# Reading an antibody interface on a Bacteroidota thioredoxin domain-containing protein

A tyrosine on a short helix is the landmark of this site, offering both an aromatic face and a hydrogen-bonding hydroxyl. It belongs to a thioredoxin domain-containing protein from Bacteroidota, and the binder is an antibody Fv. All structures and outcomes here come from a structural model, so treat them as plausible predictions that no experiment has checked.

Target sequence: MEEWMINILQVRYKRNSVRRFHYLIILCLIFTGCESPKSNITNSDLHQAWQASLRDGKPIFIDFYTDWCRPCKVMDREVYSQQEIGDYLSNYYHAVKFNPEETKGVEAFGETFELDDGLGVNTFIYFATQSQFRGYPTAVILSSEGELLWFHTGYLTKGELLLALKSHN

Starting Fv: VH: EVQLVESGAEVKKPGSSVKVSCKASGGFSDIPVLSWVRQAPGQGLEWMGGINPKKGTANYAQKFQGRVTITADRSTSTVYMELSGLRSEDTAVYYCARLAISSKRGLSDLWGRGTLVTVSS VL: QSVLTQPPSASGTPGQRVTISCSGSSSKLRFNLWYWYQQLPGTAPKLLIYRNDFRPSGVPDRFSGSKSGTSASLAISGLRSEDEADYYCATYNLPRKIFVFGGGTKLTVL

This is the structural model for those sequences.
Amino acid sequence: MEEWMINILQVRYKRNSVRRFHYLIILCLIFTGCESPKSNITNSDLHQAWQASLRDGKPIFIDFYTDWCRPCKVMDREVYSQQEIGDYLSNYYHAVKFNPEETKGVEAFGETFELDDGLGVNTFIYFATQSQFRGYPTAVILSSEGELLWFHTGYLTKGELLLALKSHN
Amino acid sequence: EVQLVESGAEVKKPGSSVKVSCKASGGFSDIPVLSWVRQAPGQGLEWMGGINPKKGTANYAQKFQGRVTITADRSTSTVYMELSGLRSEDTAVYYCARLAISSKRGLSDLWGRGTLVTVSS
Amino acid sequence: QSVLTQPPSASGTPGQRVTISCSGSSSKLRFNLWYWYQQLPGTAPKLLIYRNDFRPSGVPDRFSGSKSGTSASLAISGLRSEDEADYYCATYNLPRKIFVFGGGTKLTVL
Repeated sequence: MEEWMINILQVRYKRNSVRRFHYLIILCLIFTGCESPKSNITNSDLHQAWQASLRDGKPIFIDFYTDWCRPCKVMDREVYSQQEIGDYLSNYYHAVKFNPEETKGVEAFGETFELDDGLGVNTFIYFATQSQFRGYPTAVILSSEGELLWFHTGYLTKGELLLALKSHN
Repeated sequence: EVQLVESGAEVKKPGSSVKVSCKASGGFSDIPVLSWVRQAPGQGLEWMGGINPKKGTANYAQKFQGRVTITADRSTSTVYMELSGLRSEDTAVYYCARLAISSKRGLSDLWGRGTLVTVSS
Repeated sequence: QSVLTQPPSASGTPGQRVTISCSGSSSKLRFNLWYWYQQLPGTAPKLLIYRNDFRPSGVPDRFSGSKSGTSASLAISGLRSEDEADYYCATYNLPRKIFVFGGGTKLTVL
């Protein structure tokens, strides 16, 4: 078993069980590339998440990140990649990844949010945190009406994130 | 280091205009917005407006809308504030400033020395 | 626009903790970011607190800011004679891109 896993990148076809395992891994590599497990938050469109939230009443979960934020990348790899996190978010939330440094404009909650030249970020992050934003990553849970239900600054373990998610749906 | 160098003191008559300049000695690279703030003698601070000097877009306080114009000349790294229809209550020190509204770079504020504009009849 | 109200004066003795309040009347101030400036006599203002509670490099940690609803406070602990100055709160309104100063508070150190 471990020789199989050690040789995943050095494919050795010997038996049917090896073939099934490598076929699934090869299929994954073809479609997703040779990267670490990706975040299960795949929806980056806040407007769509808000519209869906209005239809079904589920709250909105927002992961605020930047491309230069190393703890954000660690959290994507170690927390958001976990199936239990992805399942809970997909079942009980409309989850969004939001880069406020690269989002020039978005309409949500009946308002328009633009990138502010002086602040260097889209003002949605201050709306979402009631002006409490301090740094990345920042996780936020909003109601369908944009009411702040919960937020956290900094890294969250899987257990901490699940507790928060279960407490606010 | 960036410095903000303002033009000299001015004495003006009521009904005229004044144009104060503010040169950013290190250019505009660390000045996403440059503001004008005035202070009448013995009074508090008043924000008049601000400009993104790279884009040339300006925002004004409602009190000054229609009387103040803020412009930027990128070739000389200079911002101008022009106030029209001067009255005696416009007598004040006029500061240009980076107010450190914020960016990801971490900030200090930066102020010019102030330009005294005296409006006398 | 919102008017920011500060007490016109405050006082304390060396070593004491003094707070200076700043309040606005508009519920739309929940989006605003809060700033505090110190102005020594005859000088330009100097930033003490930005974005509610951050201190610039070189500002002592005995200066602290806080925000509650549509209000902000500046606290000065371990008061010193050199703290005698005018103190201005200010707010930045994000939707309108407008900066507004309070009326100022003259702090006297007795």

Antibody residues carry H: or L: for the heavy or light chain, and target residues have no prefix. Numbering is sequential along each chain.

At the start, the light chain meets that tyrosine, Tyr126, along with Leu119, Thr123 and Arg134, while CDR-H2 engages Asp117. Each variant is built on and compared with the incumbent, the best design so far.

## 1. H:Asn52Arg and L:Tyr92Asn

The pair H:Asn52Arg and L:Tyr92Asn scores below the incumbent. In CDR-H2, arginine trades a hydrogen bond to Asp117 for a salt bridge with Asp116. In CDR-L3, the tyrosine hydrogen-bonded to Asp116 and lay against both it and Leu119, whereas the shorter asparagine makes no lasting contact. The new salt bridge probably cannot repay these losses, though neither mutation is tested alone.

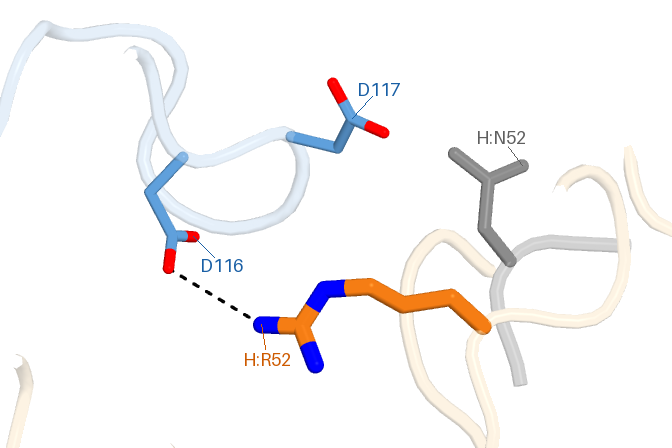
H:Asn52Arg beside Asp116 and Asp117, with the old side chain gray, the new one orange and target residues blue. These views use one predicted model apiece and draw its polar contacts as dashes; the text goes by what most predictions agree on, which may be fewer bonds.

## 2. H:Ser102Gly

H:Ser102Gly scores about level with the incumbent and is not kept. This CDR-H3 serine only grazes Gly118 and Leu119, while glycine forms a backbone-to-backbone hydrogen bond with Gly118. H:Ile101 gains contact with Gly118 as H:Pro32 loses it, so the change looks like an even exchange.

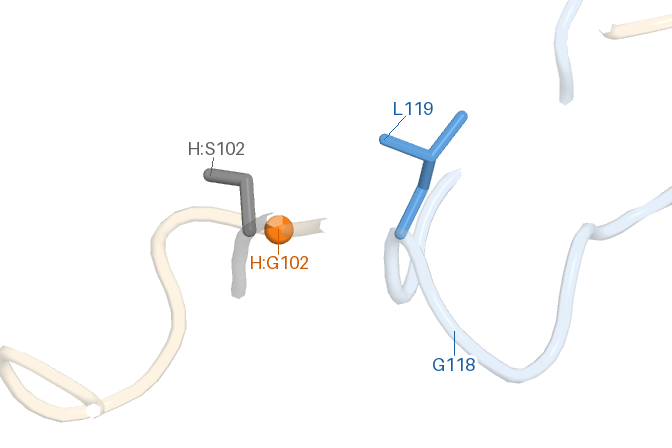
H:Ser102Gly next to Gly118 and Leu119.

## 3. H:Asn52Arg and L:Phe31Thr

Combining H:Asn52Arg with L:Phe31Thr scores far below the incumbent. Arginine again pairs with Asp116 in place of the bond to Asp117. In CDR-L1, the backbone hydrogen bond from L:Phe31 to Ser131 disappears, and threonine merely brushes Phe127, Gln130 and Ser131. The large ring may help position this loop, but the arginine could share the blame.

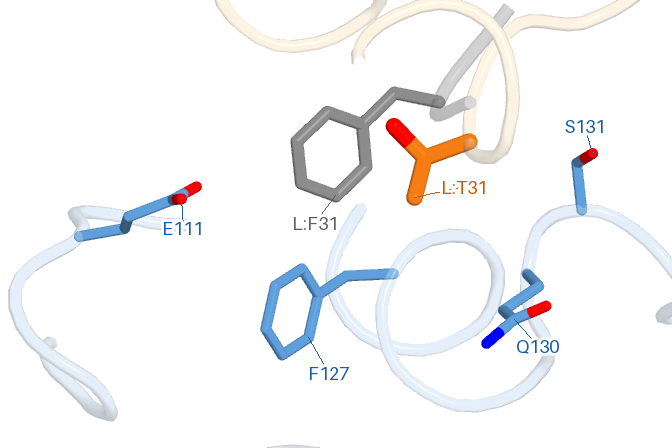
L:Phe31Thr with Glu111, Phe127, Gln130 and Ser131.

## 4. L:Phe54Val

On its own, L:Phe54Val scores below the incumbent. The CDR-L2 phenylalanine rests against Arg134, and valine keeps no stable contact. A flat ring suits arginine's broad, charged side chain, which likely explains the drop. L:Arg51 also loses its hydrogen bond to Tyr126, and new CDR-H3 contacts with Gly118 do not compensate.

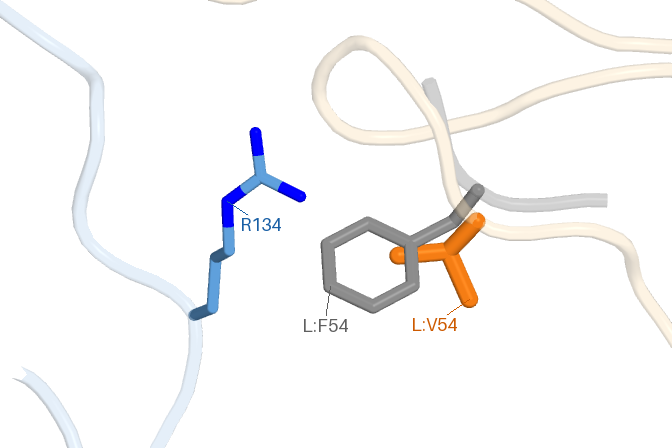
L:Phe54Val opposite Arg134.

## 5. L:Leu33Gln and L:Tyr92Arg

With L:Leu33Gln and L:Tyr92Arg, the design scores far below the incumbent. The model cannot place this variant reliably, so its new contacts are unknown. Previously, L:Leu33 in CDR-L1 touched Leu119 and Tyr126, and L:Tyr92 covered Leu119 and Asp116. Making both of Leu119's light-chain neighbors at these positions more polar plausibly disrupts a hydrophobic cluster.

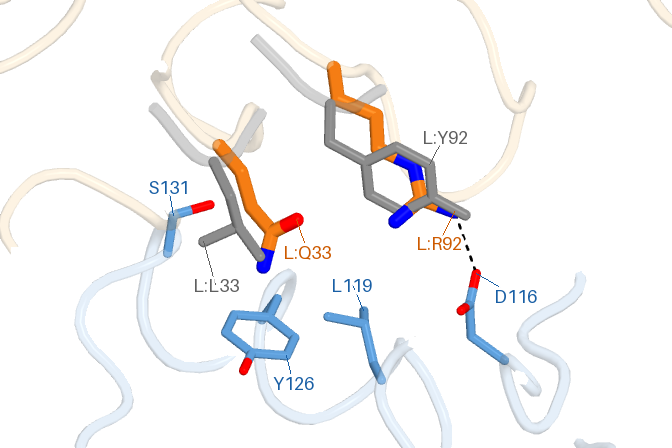
L:Leu33Gln and L:Tyr92Arg near Asp116, Leu119, Tyr126 and Ser131.

## 6. L:Pro95Ile

L:Pro95Ile scores above the incumbent and replaces it. The CDR-L3 proline has no persistent contact, while isoleucine reaches Phe113 on a target strand. The gain comes despite lost hydrogen bonds from L:Phe31 to Ser131 and L:Arg51 to Tyr126, and less contact between H:Lys55 and Asp117. Covering the aromatic ring probably helps, as may freeing the backbone from proline.

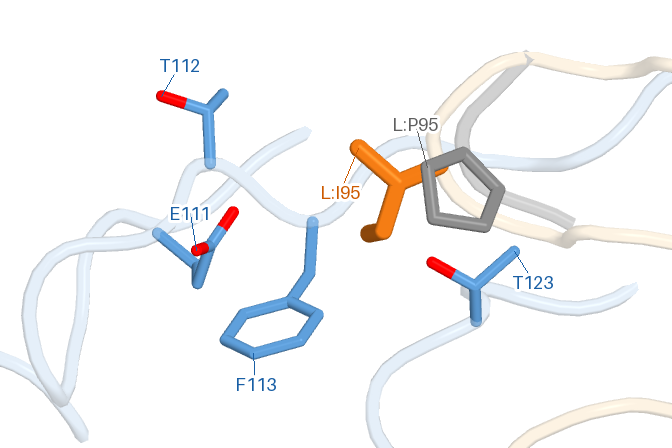
L:Pro95Ile with Glu111, Thr112, Phe113 and Thr123.

## 7. H:Ile101Met and L:Lys97Leu

Together, H:Ile101Met and L:Lys97Leu score above the incumbent, and both carry forward. The CDR-H3 isoleucine has no firm contact by this stage, whereas the longer, flexible methionine settles against Gly118 and Leu119. In CDR-L3, leucine gives up lysine's salt bridge with Glu114 and only skims Glu114, Asp116 and Thr123.

Hydrogen bonds also form from L:Arg51 to Tyr126, L:Asn52 to Ser131 and the L:Leu94 backbone to Thr123. Credit cannot be divided, but the salt bridge appears dispensable here.

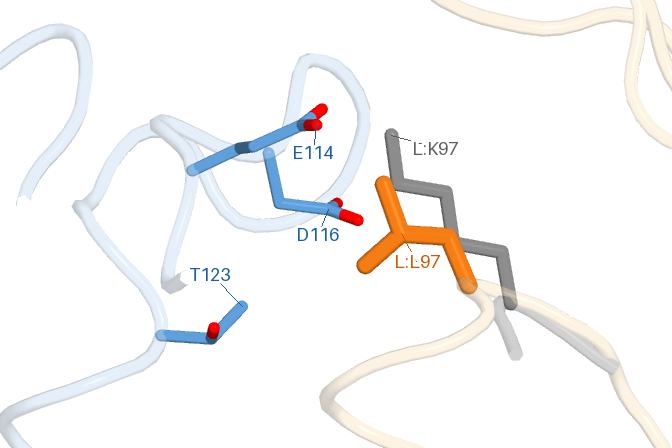
L:Lys97Leu near Glu114, Asp116 and Thr123.

## 8. H:Ser102Arg and L:Leu33Ile

The variant carrying H:Ser102Arg and L:Leu33Ile scores far below the incumbent. Serine's contact with Leu119 gives way to an arginine hydrogen bond with the Asp117 backbone. H:Val33 and H:Asn52 lose their packing against Asp117, and H:Met101 leaves Gly118, although L:Lys67 now touches Ser131. The bulky arginine may crowd the target's loop. L:Ile33 keeps leucine's partners, Leu119 and Tyr126, but its different shape could also hurt.

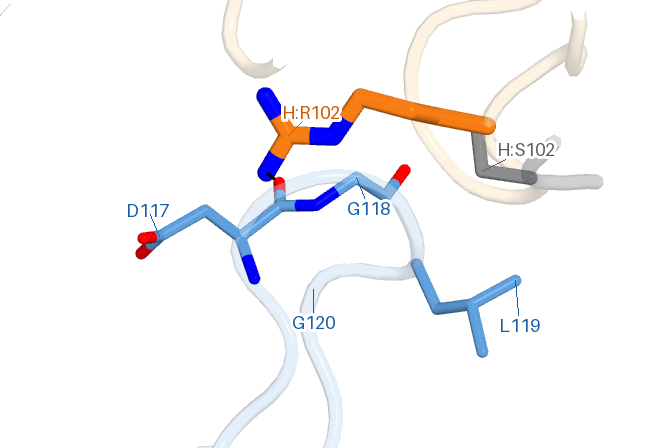
H:Ser102Arg beside Asp117, Gly118, Leu119 and Gly120.

## 9. L:Leu94Ile and L:Arg96Lys

L:Leu94Ile plus L:Arg96Lys scores above the incumbent and takes its place. Isoleucine preserves the backbone hydrogen bond to Thr123 and the packing against Thr123 and Tyr126, then adds Phe127 on the same helix. Nearby, L:Leu97 gains contact with Glu114. Neither residue at L:96 engages the target steadily, so a better fit at L:94 is the likelier cause, though it is not isolated.

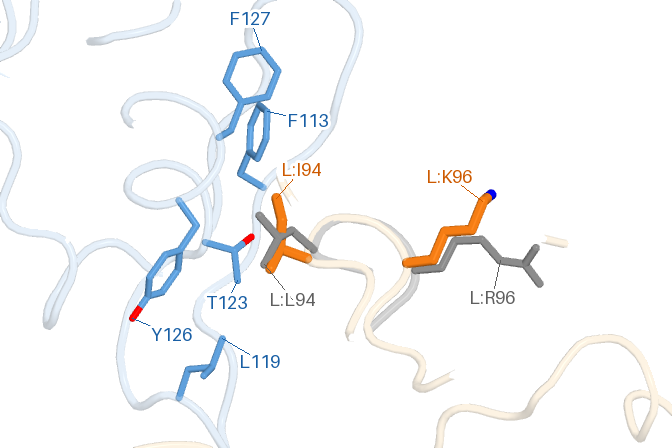
L:Leu94Ile and L:Arg96Lys with Phe113, Leu119, Thr123, Tyr126 and Phe127.

## 10. L:Leu33Arg and L:Asp53Ser

Introducing L:Leu33Arg and L:Asp53Ser leaves the design scoring far below the incumbent. No trustworthy binding geometry emerges. Arginine puts a charge where leucine met Leu119 and Tyr126, while serine removes the CDR-L2 charge that paired with Arg134. Either could be damaging, and both make the antibody more positive near that target arginine.

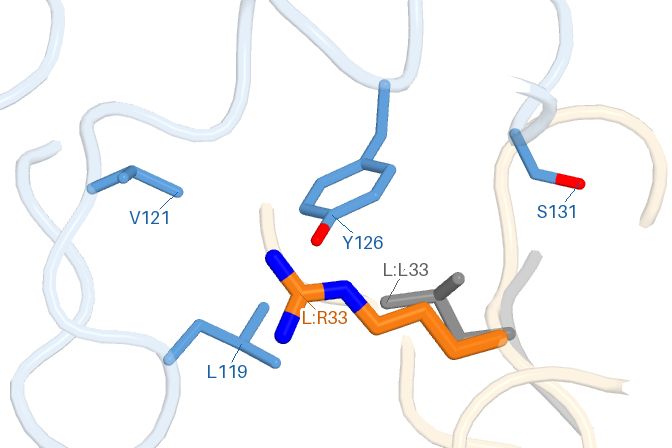
L:Leu33Arg, laid onto the earlier design's pose, with Leu119, Val121, Tyr126 and Ser131.

## 11. L:Leu97Tyr

L:Leu97Tyr scores much the same as the incumbent, so leucine stays. Leucine lies against Glu114 and Asp116. Tyrosine lies against Glu114 and Thr123, hydrogen-bonding to the backbone of the first and also to the second. However, L:Ile95 loses Phe113, which may cancel the benefit of the added bonds.

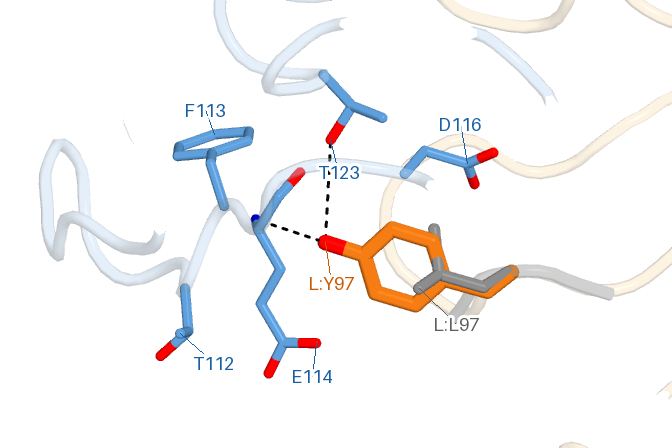
L:Leu97Tyr among Thr112, Phe113, Glu114, Asp116 and Thr123.

## 12. H:Pro32Lys and L:Ile94Leu

Pairing H:Pro32Lys with the reversion L:Ile94Leu scores below the incumbent. In CDR-H1, proline hardly reaches Asp117, and lysine only grazes Asp117 and Gly118, forming no salt bridge. Leucine keeps Thr123 and Tyr126 but drops Phe127. H:Met101 also loses Gly118 and Leu119, and L:Leu97 loses Glu114, so the cost may be spread over both chains.

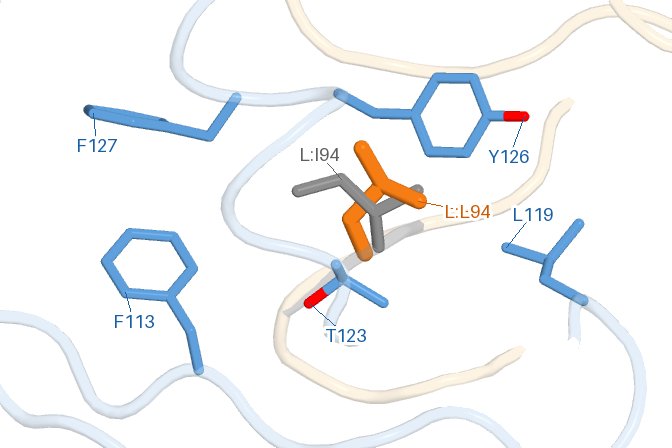
L:Ile94Leu with Phe113, Leu119, Thr123, Tyr126 and Phe127.

## 13. L:Arg30Thr and L:Leu33Met

The CDR-L1 mutations L:Arg30Thr and L:Leu33Met score far below the incumbent. Arginine's salt bridge with Glu147 is gone, and threonine sits only loosely by Gln130 and Ser131. Methionine still meets Leu119 and Tyr126. The missing charge pair is the visible loss, but a poorer methionine fit cannot be excluded.

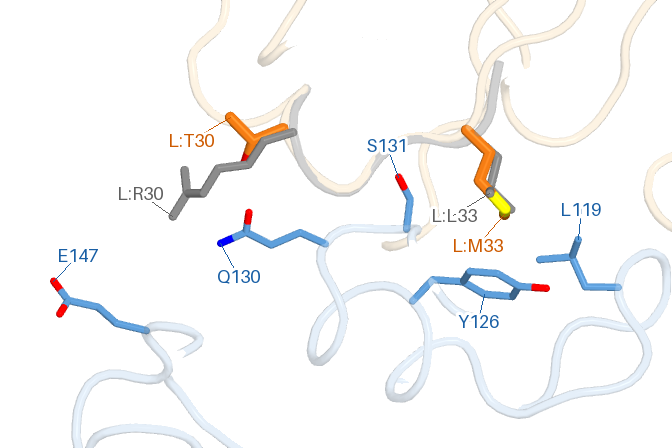
L:Leu33Met and L:Arg30Thr with Leu119, Tyr126, Gln130, Ser131 and Glu147.

## 14. L:Ile94Val

L:Ile94Val scores on a par with the incumbent, which stays. Valine retains the backbone bond to Thr123 and the packing against Thr123 and Tyr126. It loses Phe127, and L:Leu97 loses Glu114, at no clear cost. This suggests that reaching Phe127 matters less than the beta-branched shape shared by valine and isoleucine.

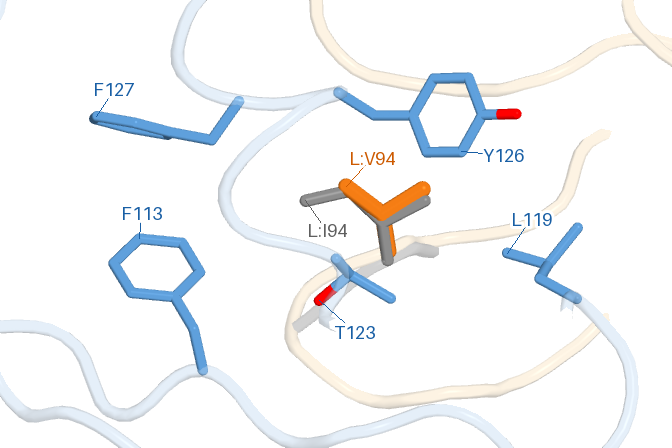
L:Ile94Val with Phe113, Leu119, Thr123, Tyr126 and Phe127.

## The resulting design

Variant 9 is the best overall. It carries H:Ile101Met, L:Leu94Ile, L:Pro95Ile, L:Arg96Lys and L:Lys97Leu, scores far above the starting design and has a confidently predicted interface.

Final Fv: VH: EVQLVESGAEVKKPGSSVKVSCKASGGFSDIPVLSWVRQAPGQGLEWMGGINPKKGTANYAQKFQGRVTITADRSTSTVYMELSGLRSEDTAVYYCARLAMSSKRGLSDLWGRGTLVTVSS VL: QSVLTQPPSASGTPGQRVTISCSGSSSKLRFNLWYWYQQLPGTAPKLLIYRNDFRPSGVPDRFSGSKSGTSASLAISGLRSEDEADYYCATYNIIKLIFVFGGGTKLTVL

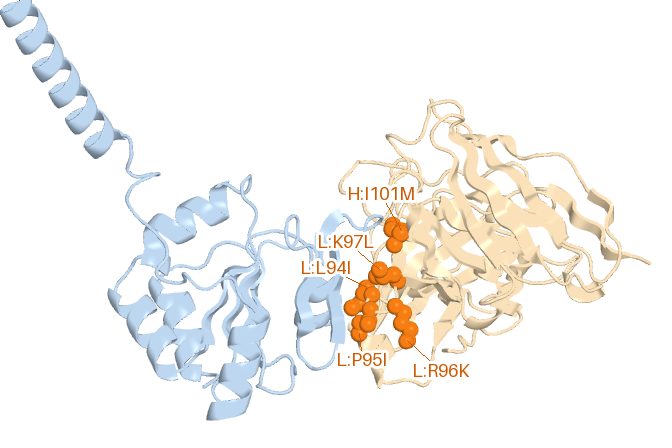
The whole final complex, with the target pale blue, the binder pale orange and side chains that differ from the start as orange spheres.

## What this target wants from a binder

The predictions favor hydrophobic coverage of Leu119, Tyr126 and Phe113. That means leucine at L:33, tyrosine at L:92, isoleucine or valine at L:94, isoleucine at L:95 and probably methionine at H:101. Leucine and tyrosine serve about equally at L:97, as do the small serine and glycine at H:102 where they are compared.

Around that core, the modelled interface pairs Asp117 with H:Asn52 and H:Lys55, Glu147 with L:Arg30, and Arg134 with L:Asp53 and the ring of L:Phe54. L:Phe31 lies against Phe127 and Gln130.

The predictions argue against shrinking the aromatics at L:31, L:54 and L:92, removing the charges at L:30 and L:53, or placing arginine at H:52 or H:102. Every replacement of L:Leu33 accompanies a large drop, even the conservative ones. Of these warnings, only the one for L:54 rests on a single mutation, so the others are less certain. Overall, the model favors a close nonpolar fit with the existing polar rim preserved, and an extra hydrogen bond or salt bridge is no assurance of a gain.